Nanobody variants against a Paenibacillus LpdD-like protein

The target was the LpdD-like chaperone-like domain-containing protein from Paenibacillus.

Target sequence: MSETYNEAVLPGADIRVEAIRQGRDWLFLVSGGDAHIGAVSTSWIEAGQWKVATHTVPGHREDELSAAMALHAAEALGTTVTVAAGIHYDKLRKEDIAEVVEQAWRRFTIELDRVSR

Starting nanobody, numbered sequentially along the chain: QWQLVESGGGLVQAGGSLRLSCTASGFIAWFPVMGWYRQTAGNEREWVAFITLLGSTNYADSVKGRFTISRDNAKNTVYLQMNSLKPEDTAVYYCAAAPDARRILRRSGLYWGQGTPVTVSS

Here is the predicted structure of the unmutated complex.
Amino acid sequence: MSETYNEAVLPGADIRVEAIRQGRDWLFLVSGGDAHIGAVSTSWIEAGQWKVATHTVPGHREDELSAAMALHAAEALGTTVTVAAGIHYDKLRKEDIAEVVEQAWRRFTIELDRVSR
Amino acid sequence: QWQLVESGGGLVQAGGSLRLSCTASGFIAWFPVMGWYRQTAGNEREWVAFITLLGSTNYADSVKGRFTISRDNAKNTVYLQMNSLKPEDTAVYYCAAAPDARRILRRSGLYWGQGTPVTVSS
Repeated sequence: MSETYNEAVLPGADIRVEAIRQGRDWLFLVSGGDAHIGAVSTSWIEAGQWKVATHTVPGHREDELSAAMALHAAEALGTTVTVAAGIHYDKLRKEDIAEVVEQAWRRFTIELDRVSR
Repeated sequence: QWQLVESGGGLVQAGGSLRLSCTASGFIAWFPVMGWYRQTAGNEREWVAFITLLGSTNYADSVKGRFTISRDNAKNTVYLQMNSLKPEDTAVYYCAAAPDARRILRRSGLYWGQGTPVTVSS
């Protein structure tokens, strides 16, 4: 018998998104798993075009995700947005990576909708 | 920094087949929805199909049963297998990426490739 058995922890089930207002602008913190910051992206409008810039910890994949989220949220809110992402899960299967990314977007979209009201 | 690169377009006889590919790079590779549109001269782009990261697919009625969308997540590549092609399938085919399916269906806030022309001769 085992008092502790392998409970399925769905990949990305613990992803959290917090939005922090900075005047009319927003910061979003996206975290999951053994979270530590892997990337920070800021999107802003310049001459009618939405731009994005990212600072990354080398070797992390969050830079592209944080950039995509920052650009999307900035465009949706009409303002400057920063996204800091720290999502880390040990030994994900390839099929689990897609689940983590979809969960991250779902949680991000929920929070984005909340703050846009 | 981002690209959507389409390939596989060309000339084919009616009844034939083509397979289009679209590879995403940069931040749009992390968008969960990719799809295809097509455009004929003088018309707006028409939605064809989309696929999610988890493999859910959706098709316009005009292509159901003839076209199949698929993806290889390891390569950030989406494919459109076009069978039983008809002259009315002649168009420029555009790859698109979006953060959710509503943007595909509303044709709003999409990220586009340059397009790949397909000509179906009779």

All structures and outcomes here were computed, so each verdict reflects a predicted interface and not a measured affinity.

The swap p.Pro99Leu, in the binder's CDR3, was predicted to impair binding relative to the starting design. Proline had rested against His72 and Trp105, both on target helices, whereas the leucine mutant could not be placed on the target with confidence. Since leucine is also nonpolar, hydrophobicity alone seemed insufficient here. The starting sequence remained the working design.

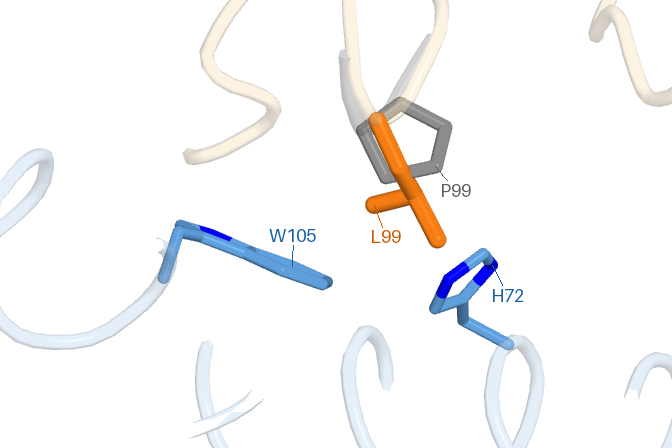
The binder's p.Pro99Leu swap is laid onto the earlier pose, with the old side chain in gray, the new one in orange and target His72 and Trp105 in blue. Only one of the repeated predictions is pictured each time, with dashes for its possible hydrogen bonds; some don't hold up in repeat predictions, and the text doesn't count them.

The predicted binding outcome for p.Pro99Gln, compared with the working design, was a large loss. No reliable bound structure emerged, and the swap was dropped. Glutamine is flexible and polar, which may have made it a poor substitute for a compact ring lying against the target's His72 and Trp105.

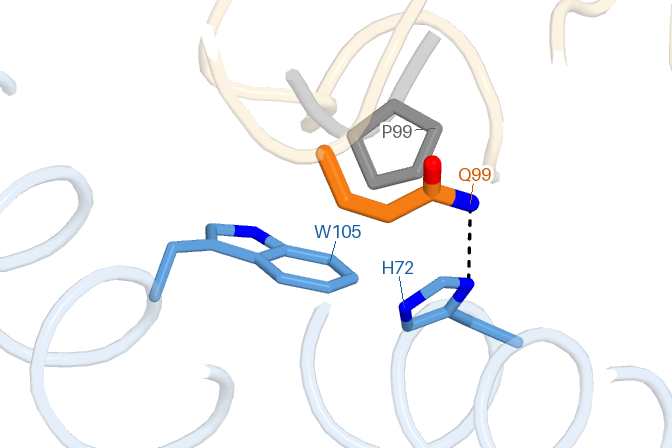
The p.Pro99Gln swap is shown beside target His72 and Trp105.

Mutant p.Pro99Tyr, assessed against the target, lost predicted affinity. An aromatic side chain could in principle stack with the target's histidine or tryptophan, but the modelled placement was too uncertain to show any such contact. Proline stayed, its shape or its restraint on the loop apparently mattering more than extra ring surface.

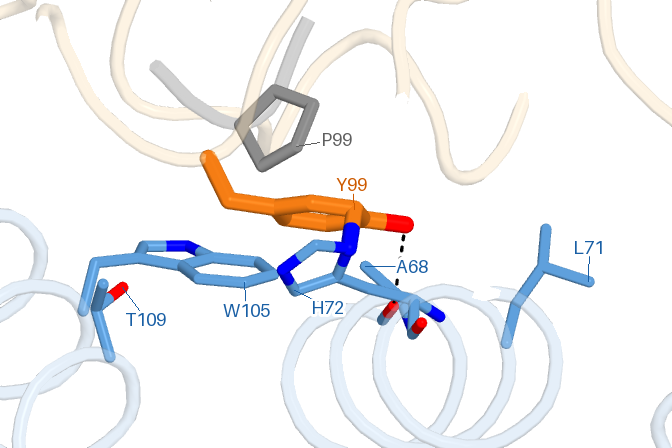
The p.Pro99Tyr swap appears among target Ala68, Leu71, His72, Trp105 and Thr109.

In CDR2, p.Leu54Gly was predicted to improve binding. Leucine had lain against the target's Ala98, Glu99 and Glu102, and glycine exchanged those contacts for a backbone hydrogen bond to Glu102. A greasy side chain may have been of little use beside acidic residues, or glycine's backbone freedom may have let the loop settle more comfortably against the helix. This mutant became the working design.

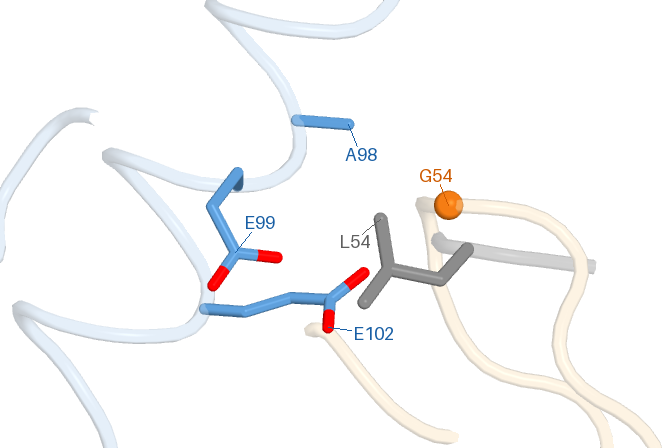
The p.Leu54Gly swap is shown with target Ala98, Glu99 and Glu102.

For the neighbouring swap p.Leu53His, the computed outcome against the new working design was a large loss. Leucine had nestled against target Ala98, Val101 and Glu102 while its backbone hydrogen-bonded to Glu102. Histidine preserved only the backbone bond, and an added contact between binder Trp30 and target Ala68 did not compensate. The small nonpolar patch formed by Ala98 and Val101 appeared to need an aliphatic partner, and leucine was retained.

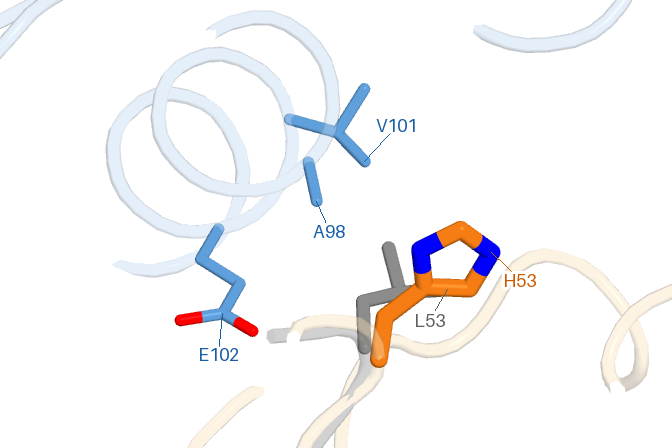
Target Ala98, Val101 and Glu102 are drawn around the p.Leu53His swap.

Mutant p.Leu53Asp showed a steep drop in predicted affinity and was set aside. It gave no trustworthy binding geometry, so the explanation rested on chemistry. Aspartate would remove leucine's hydrophobic cover from target Ala98 and Val101 and bring a negative charge close to Glu102.

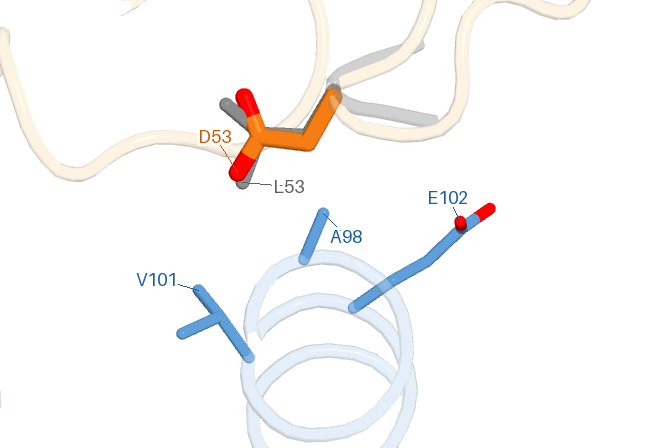
The p.Leu53Asp swap is shown with target Ala98, Val101 and Glu102.

The CDR3 swap p.Arg103Trp made no appreciable difference to predicted binding. In the working design, arginine formed a salt bridge with target Asp113. Tryptophan instead leaned on target His72 and Thr109, and the hydrogen bond from binder Tyr111 to target Glu75 disappeared. The new packing may have roughly offset the lost polar interactions. Arg103 was kept.

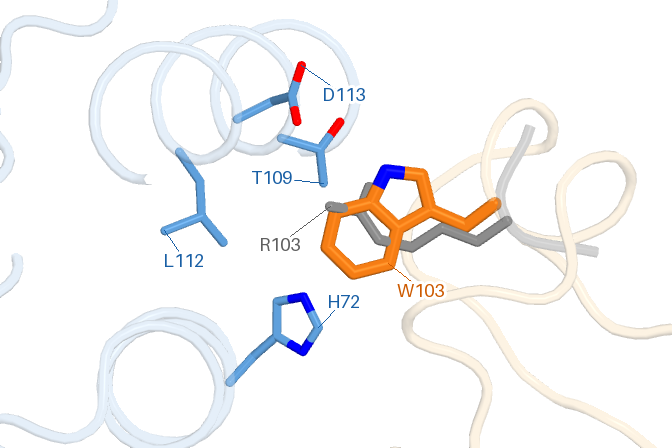
The p.Arg103Trp swap appears with target His72, Thr109, Leu112 and Asp113.

The predicted binding outcome for p.Trp30Thr in CDR1, set against the working design, was a gain. Tryptophan had touched and hydrogen-bonded to target Glu64, with a backbone hydrogen bond to Trp105. Threonine lacked those bonds but fitted against Glu64 and Ala68. The contacts did not readily explain the gain, although the bulky indole may have been awkward to accommodate. Thr30 was carried forward alongside Gly54.

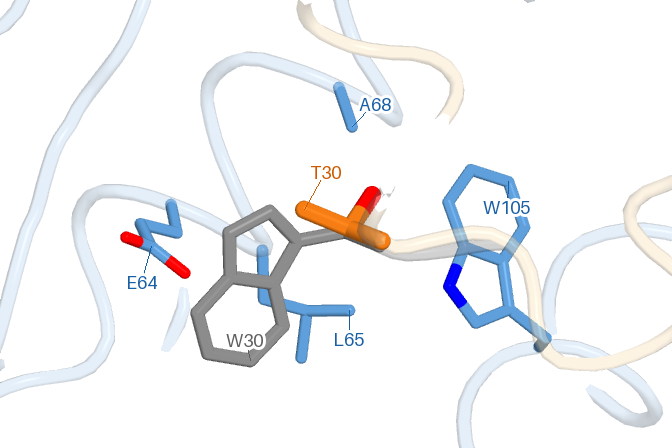
The p.Trp30Thr swap is shown among target Glu64, Leu65, Ala68 and Trp105.

Mutant p.Gly54Leu, which restored the starting residue, lost predicted affinity. Leucine again met target Ala98, Glu99 and Glu102, and this time the backbone hydrogen bond to Glu102 was present too. That bond alone therefore could not account for glycine's advantage, which more plausibly came from its small size or backbone freedom. The working design kept Gly54.

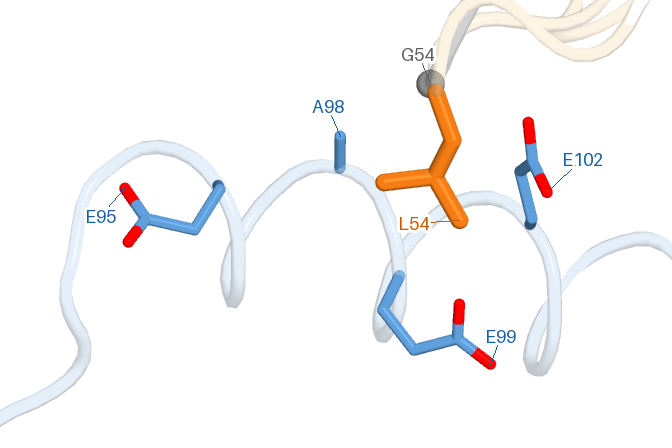
Target Glu95, Ala98, Glu99 and Glu102 are drawn beside the p.Gly54Leu swap.

Back in CDR3, p.Pro99Trp was predicted to impair binding severely. Where proline had sat against target His72 and Trp105, the tryptophan mutant had no dependable docked arrangement, and it was discarded. A broad indole presumably could reproduce neither proline's close fit nor the bend it imposes on the backbone.

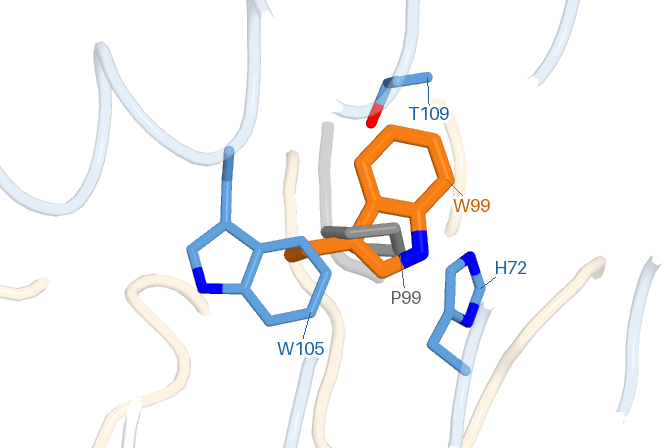
The p.Pro99Trp swap is shown with target His72, Trp105 and Thr109.

Relative to the working design, the modelled outcome for p.Phe31Tyr in CDR1 was a large loss of binding. Phenylalanine had pressed against target His72 and Trp105, and adding just a hydroxyl left the complex without a convincing structure. The tip of the ring may have occupied a snug space with no room or hydrogen-bond partner for a polar group. Phe31 stayed.

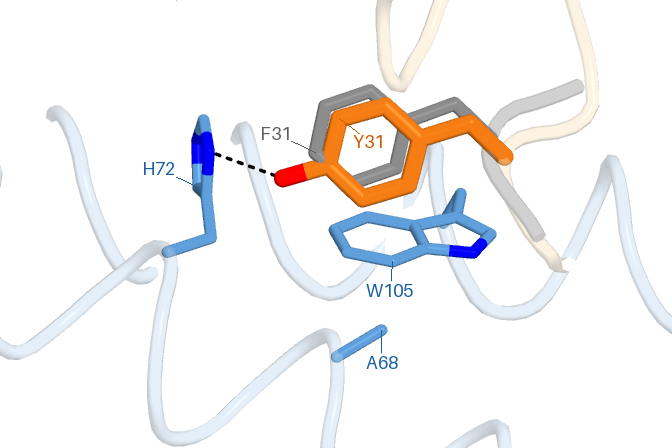
The p.Phe31Tyr swap appears beside target Ala68, His72 and Trp105.

Mutant p.Pro32Phe, at the next CDR1 position, fell sharply in predicted affinity. Proline had contacted target Glu102 and Trp105, but phenylalanine reached only Trp105. Binder Phe31 also left target His72 for Glu64, Leu65 and Ala68, while binder Thr30 lost its hold on Glu64 and Ala68. The larger residue seemed to have pushed the loop out of register, and the swap was rejected.

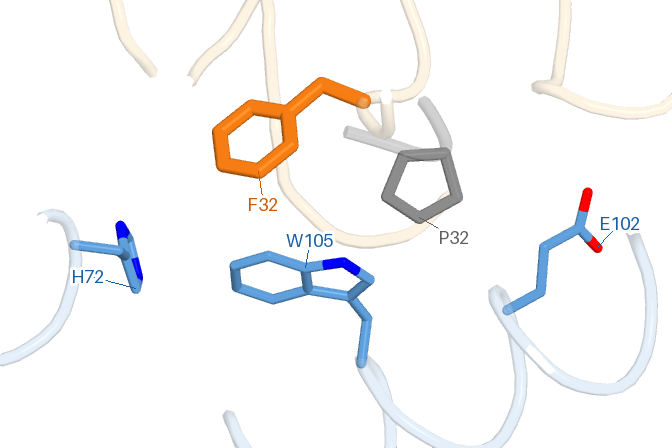
The p.Pro32Phe swap is shown with target His72, Glu102 and Trp105.

The swap p.Pro99Gly greatly weakened predicted binding. Proline's contacts with target His72 and Trp105 gave way to glancing ones with Trp105, Arg106 and Thr109, and binder Thr30 slipped off target Ala68. Because removing the side chain hurt, as enlarging it had, crowding could not be the whole explanation at this position. Proline likely supplied both a compact contact surface and rigidity, and it was kept.

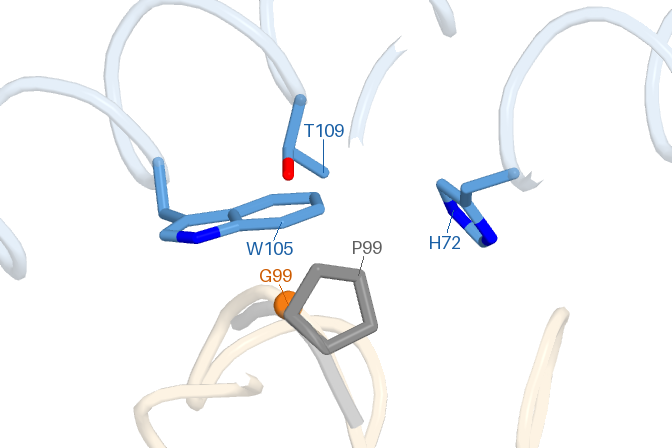
Target His72, Trp105 and Thr109 are drawn around the p.Pro99Gly swap.

The predicted binding outcome for p.Arg102Gln in CDR3, compared with the working design, was a wash. The binder's arginine had been near the similarly charged Arg106 of the target, whereas glutamine made no consistent contact. Any repulsion was perhaps too weak for its removal to matter, so the working design went unchanged.

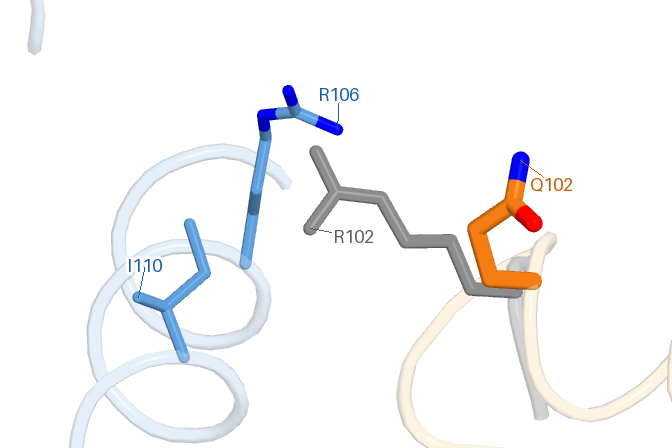
The p.Arg102Gln swap is shown with target Arg106 and Ile110.

Mutant p.Asp100Asn, also in CDR3, had lower computed affinity. Aspartate had rested on target Thr109, while asparagine only grazed Thr109 and Arg106. These side chains are nearly the same size, so the negative charge may have helped position the loop near the target's arginine, although no salt bridge was seen. Asp100 was retained.

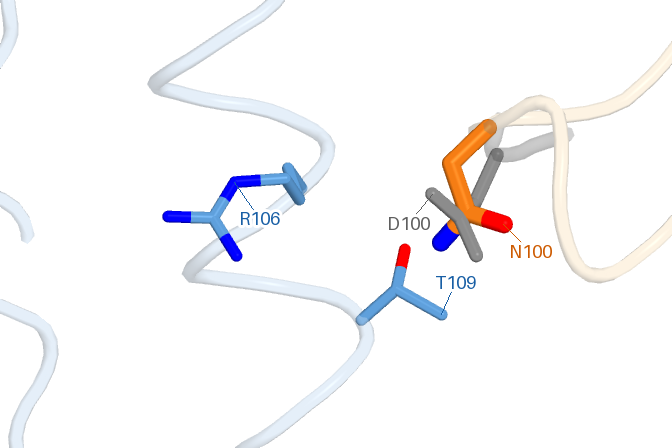
The p.Asp100Asn swap appears beside target Arg106 and Thr109.

In CDR1, p.Thr30Arg was predicted to improve binding. Arginine kept threonine's contacts with target Glu64 and Ala68, added a salt bridge to Glu64 and made a backbone hydrogen bond to Trp105. The less favored tryptophan had made that backbone bond too, so the likelier source of the gain was a positive charge on a slender, flexible side chain. Arg30 entered the working design.

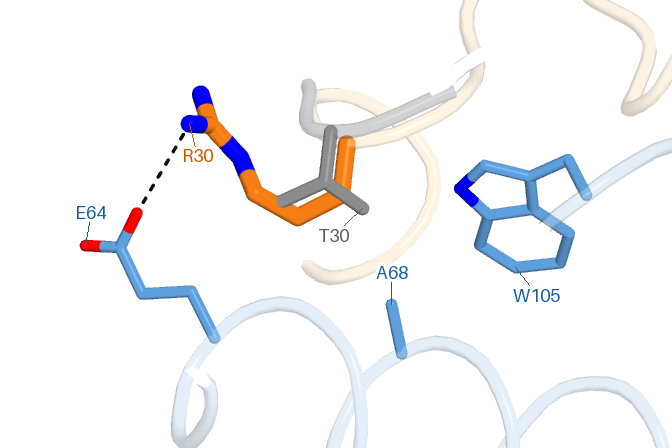
The p.Thr30Arg swap is shown with target Glu64, Ala68 and Trp105.

Against this updated working design, the predicted outcome for p.Tyr111Leu in CDR3 was a large loss. Tyrosine had lain against target His72 and hydrogen-bonded to both His72 and Glu75. The leucine mutant could not be positioned reliably, plausibly because it offered neither a flat ring nor a hydroxyl to this polar part of the helix. Tyrosine stayed.

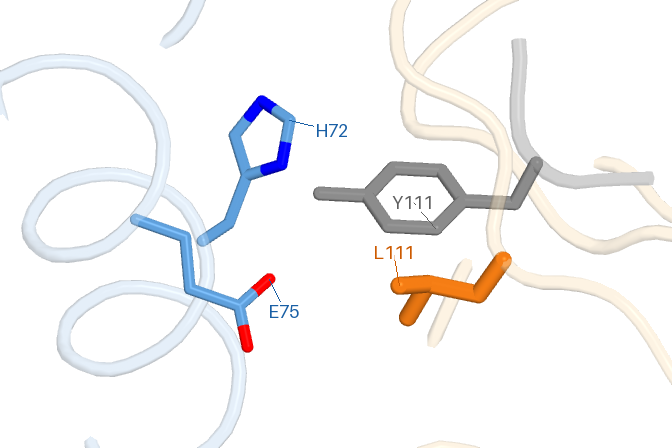
Target His72 and Glu75 are drawn next to the p.Tyr111Leu swap.

Mutant p.Phe31Gln, assessed against the target, suffered a large loss in predicted affinity and was not kept. Its binding mode was uncertain, in contrast to phenylalanine's seat on target His72 and Trp105. Together with the tyrosine result, this suggested that the site called for a wholly nonpolar ring.

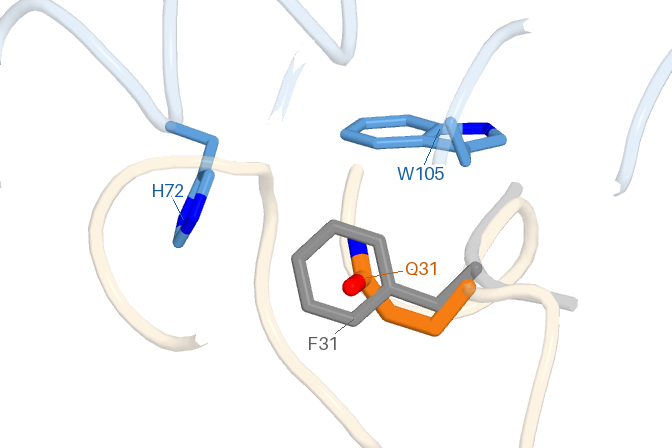
The p.Phe31Gln mutant is laid onto the earlier pose, with target His72 and Trp105 drawn.

The best design of the series was p.Trp30Arg/p.Leu54Gly relative to the start. It ranked far above the starting nanobody in predicted binding, and its interface was modelled with confidence.

Final sequence: QWQLVESGGGLVQAGGSLRLSCTASGFIARFPVMGWYRQTAGNEREWVAFITLGGSTNYADSVKGRFTISRDNAKNTVYLQMNSLKPEDTAVYYCAAAPDARRILRRSGLYWGQGTPVTVSS

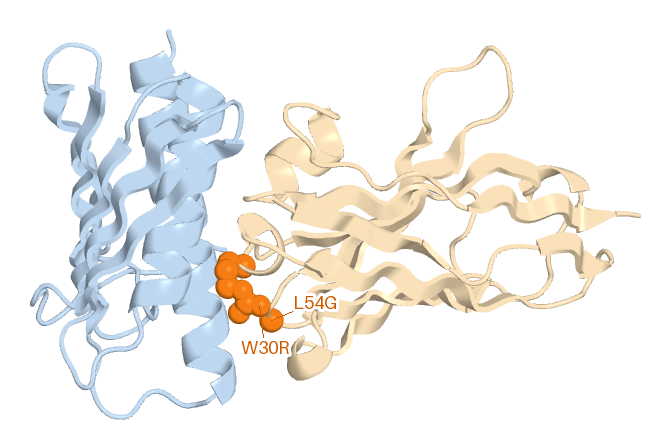
The whole final complex is shown with the target in pale blue, the binder in pale orange and the side chains that differ from the start as orange spheres.

Overall, the predictions favored a binder that fitted closely around the target's His72 and Trp105. That meant an unsubstituted phenylalanine at binder position 31 and prolines at 32 and 99, all touching Trp105 in the final model, and a tyrosine at 111 hydrogen-bonding to His72 and Glu75. Binder Phe27 covered target Ala68, Leu71 and His72, but it was never varied, so its importance remained untested.

Around that core, the models preferred a long, positively charged side chain at binder position 30 to pair with target Glu64, an aliphatic leucine at 53 over target Ala98 and Val101, and glycine at 54, where the CDR2 backbone met target Glu102. Aspartate was favored over asparagine at binder position 100. The binder's Arg102 and Arg103 each tolerated the one substitution tried, without benefit.

The predictions argued against replacing either proline, adding polarity at binder position 31 or 53, giving up the tyrosine at 111, or putting bulky hydrophobic residues at 30 and 54. Extra side-chain contact did not by itself improve predicted binding, which appeared to depend more on preserving the loop shapes and matching each side chain to the surface it faced.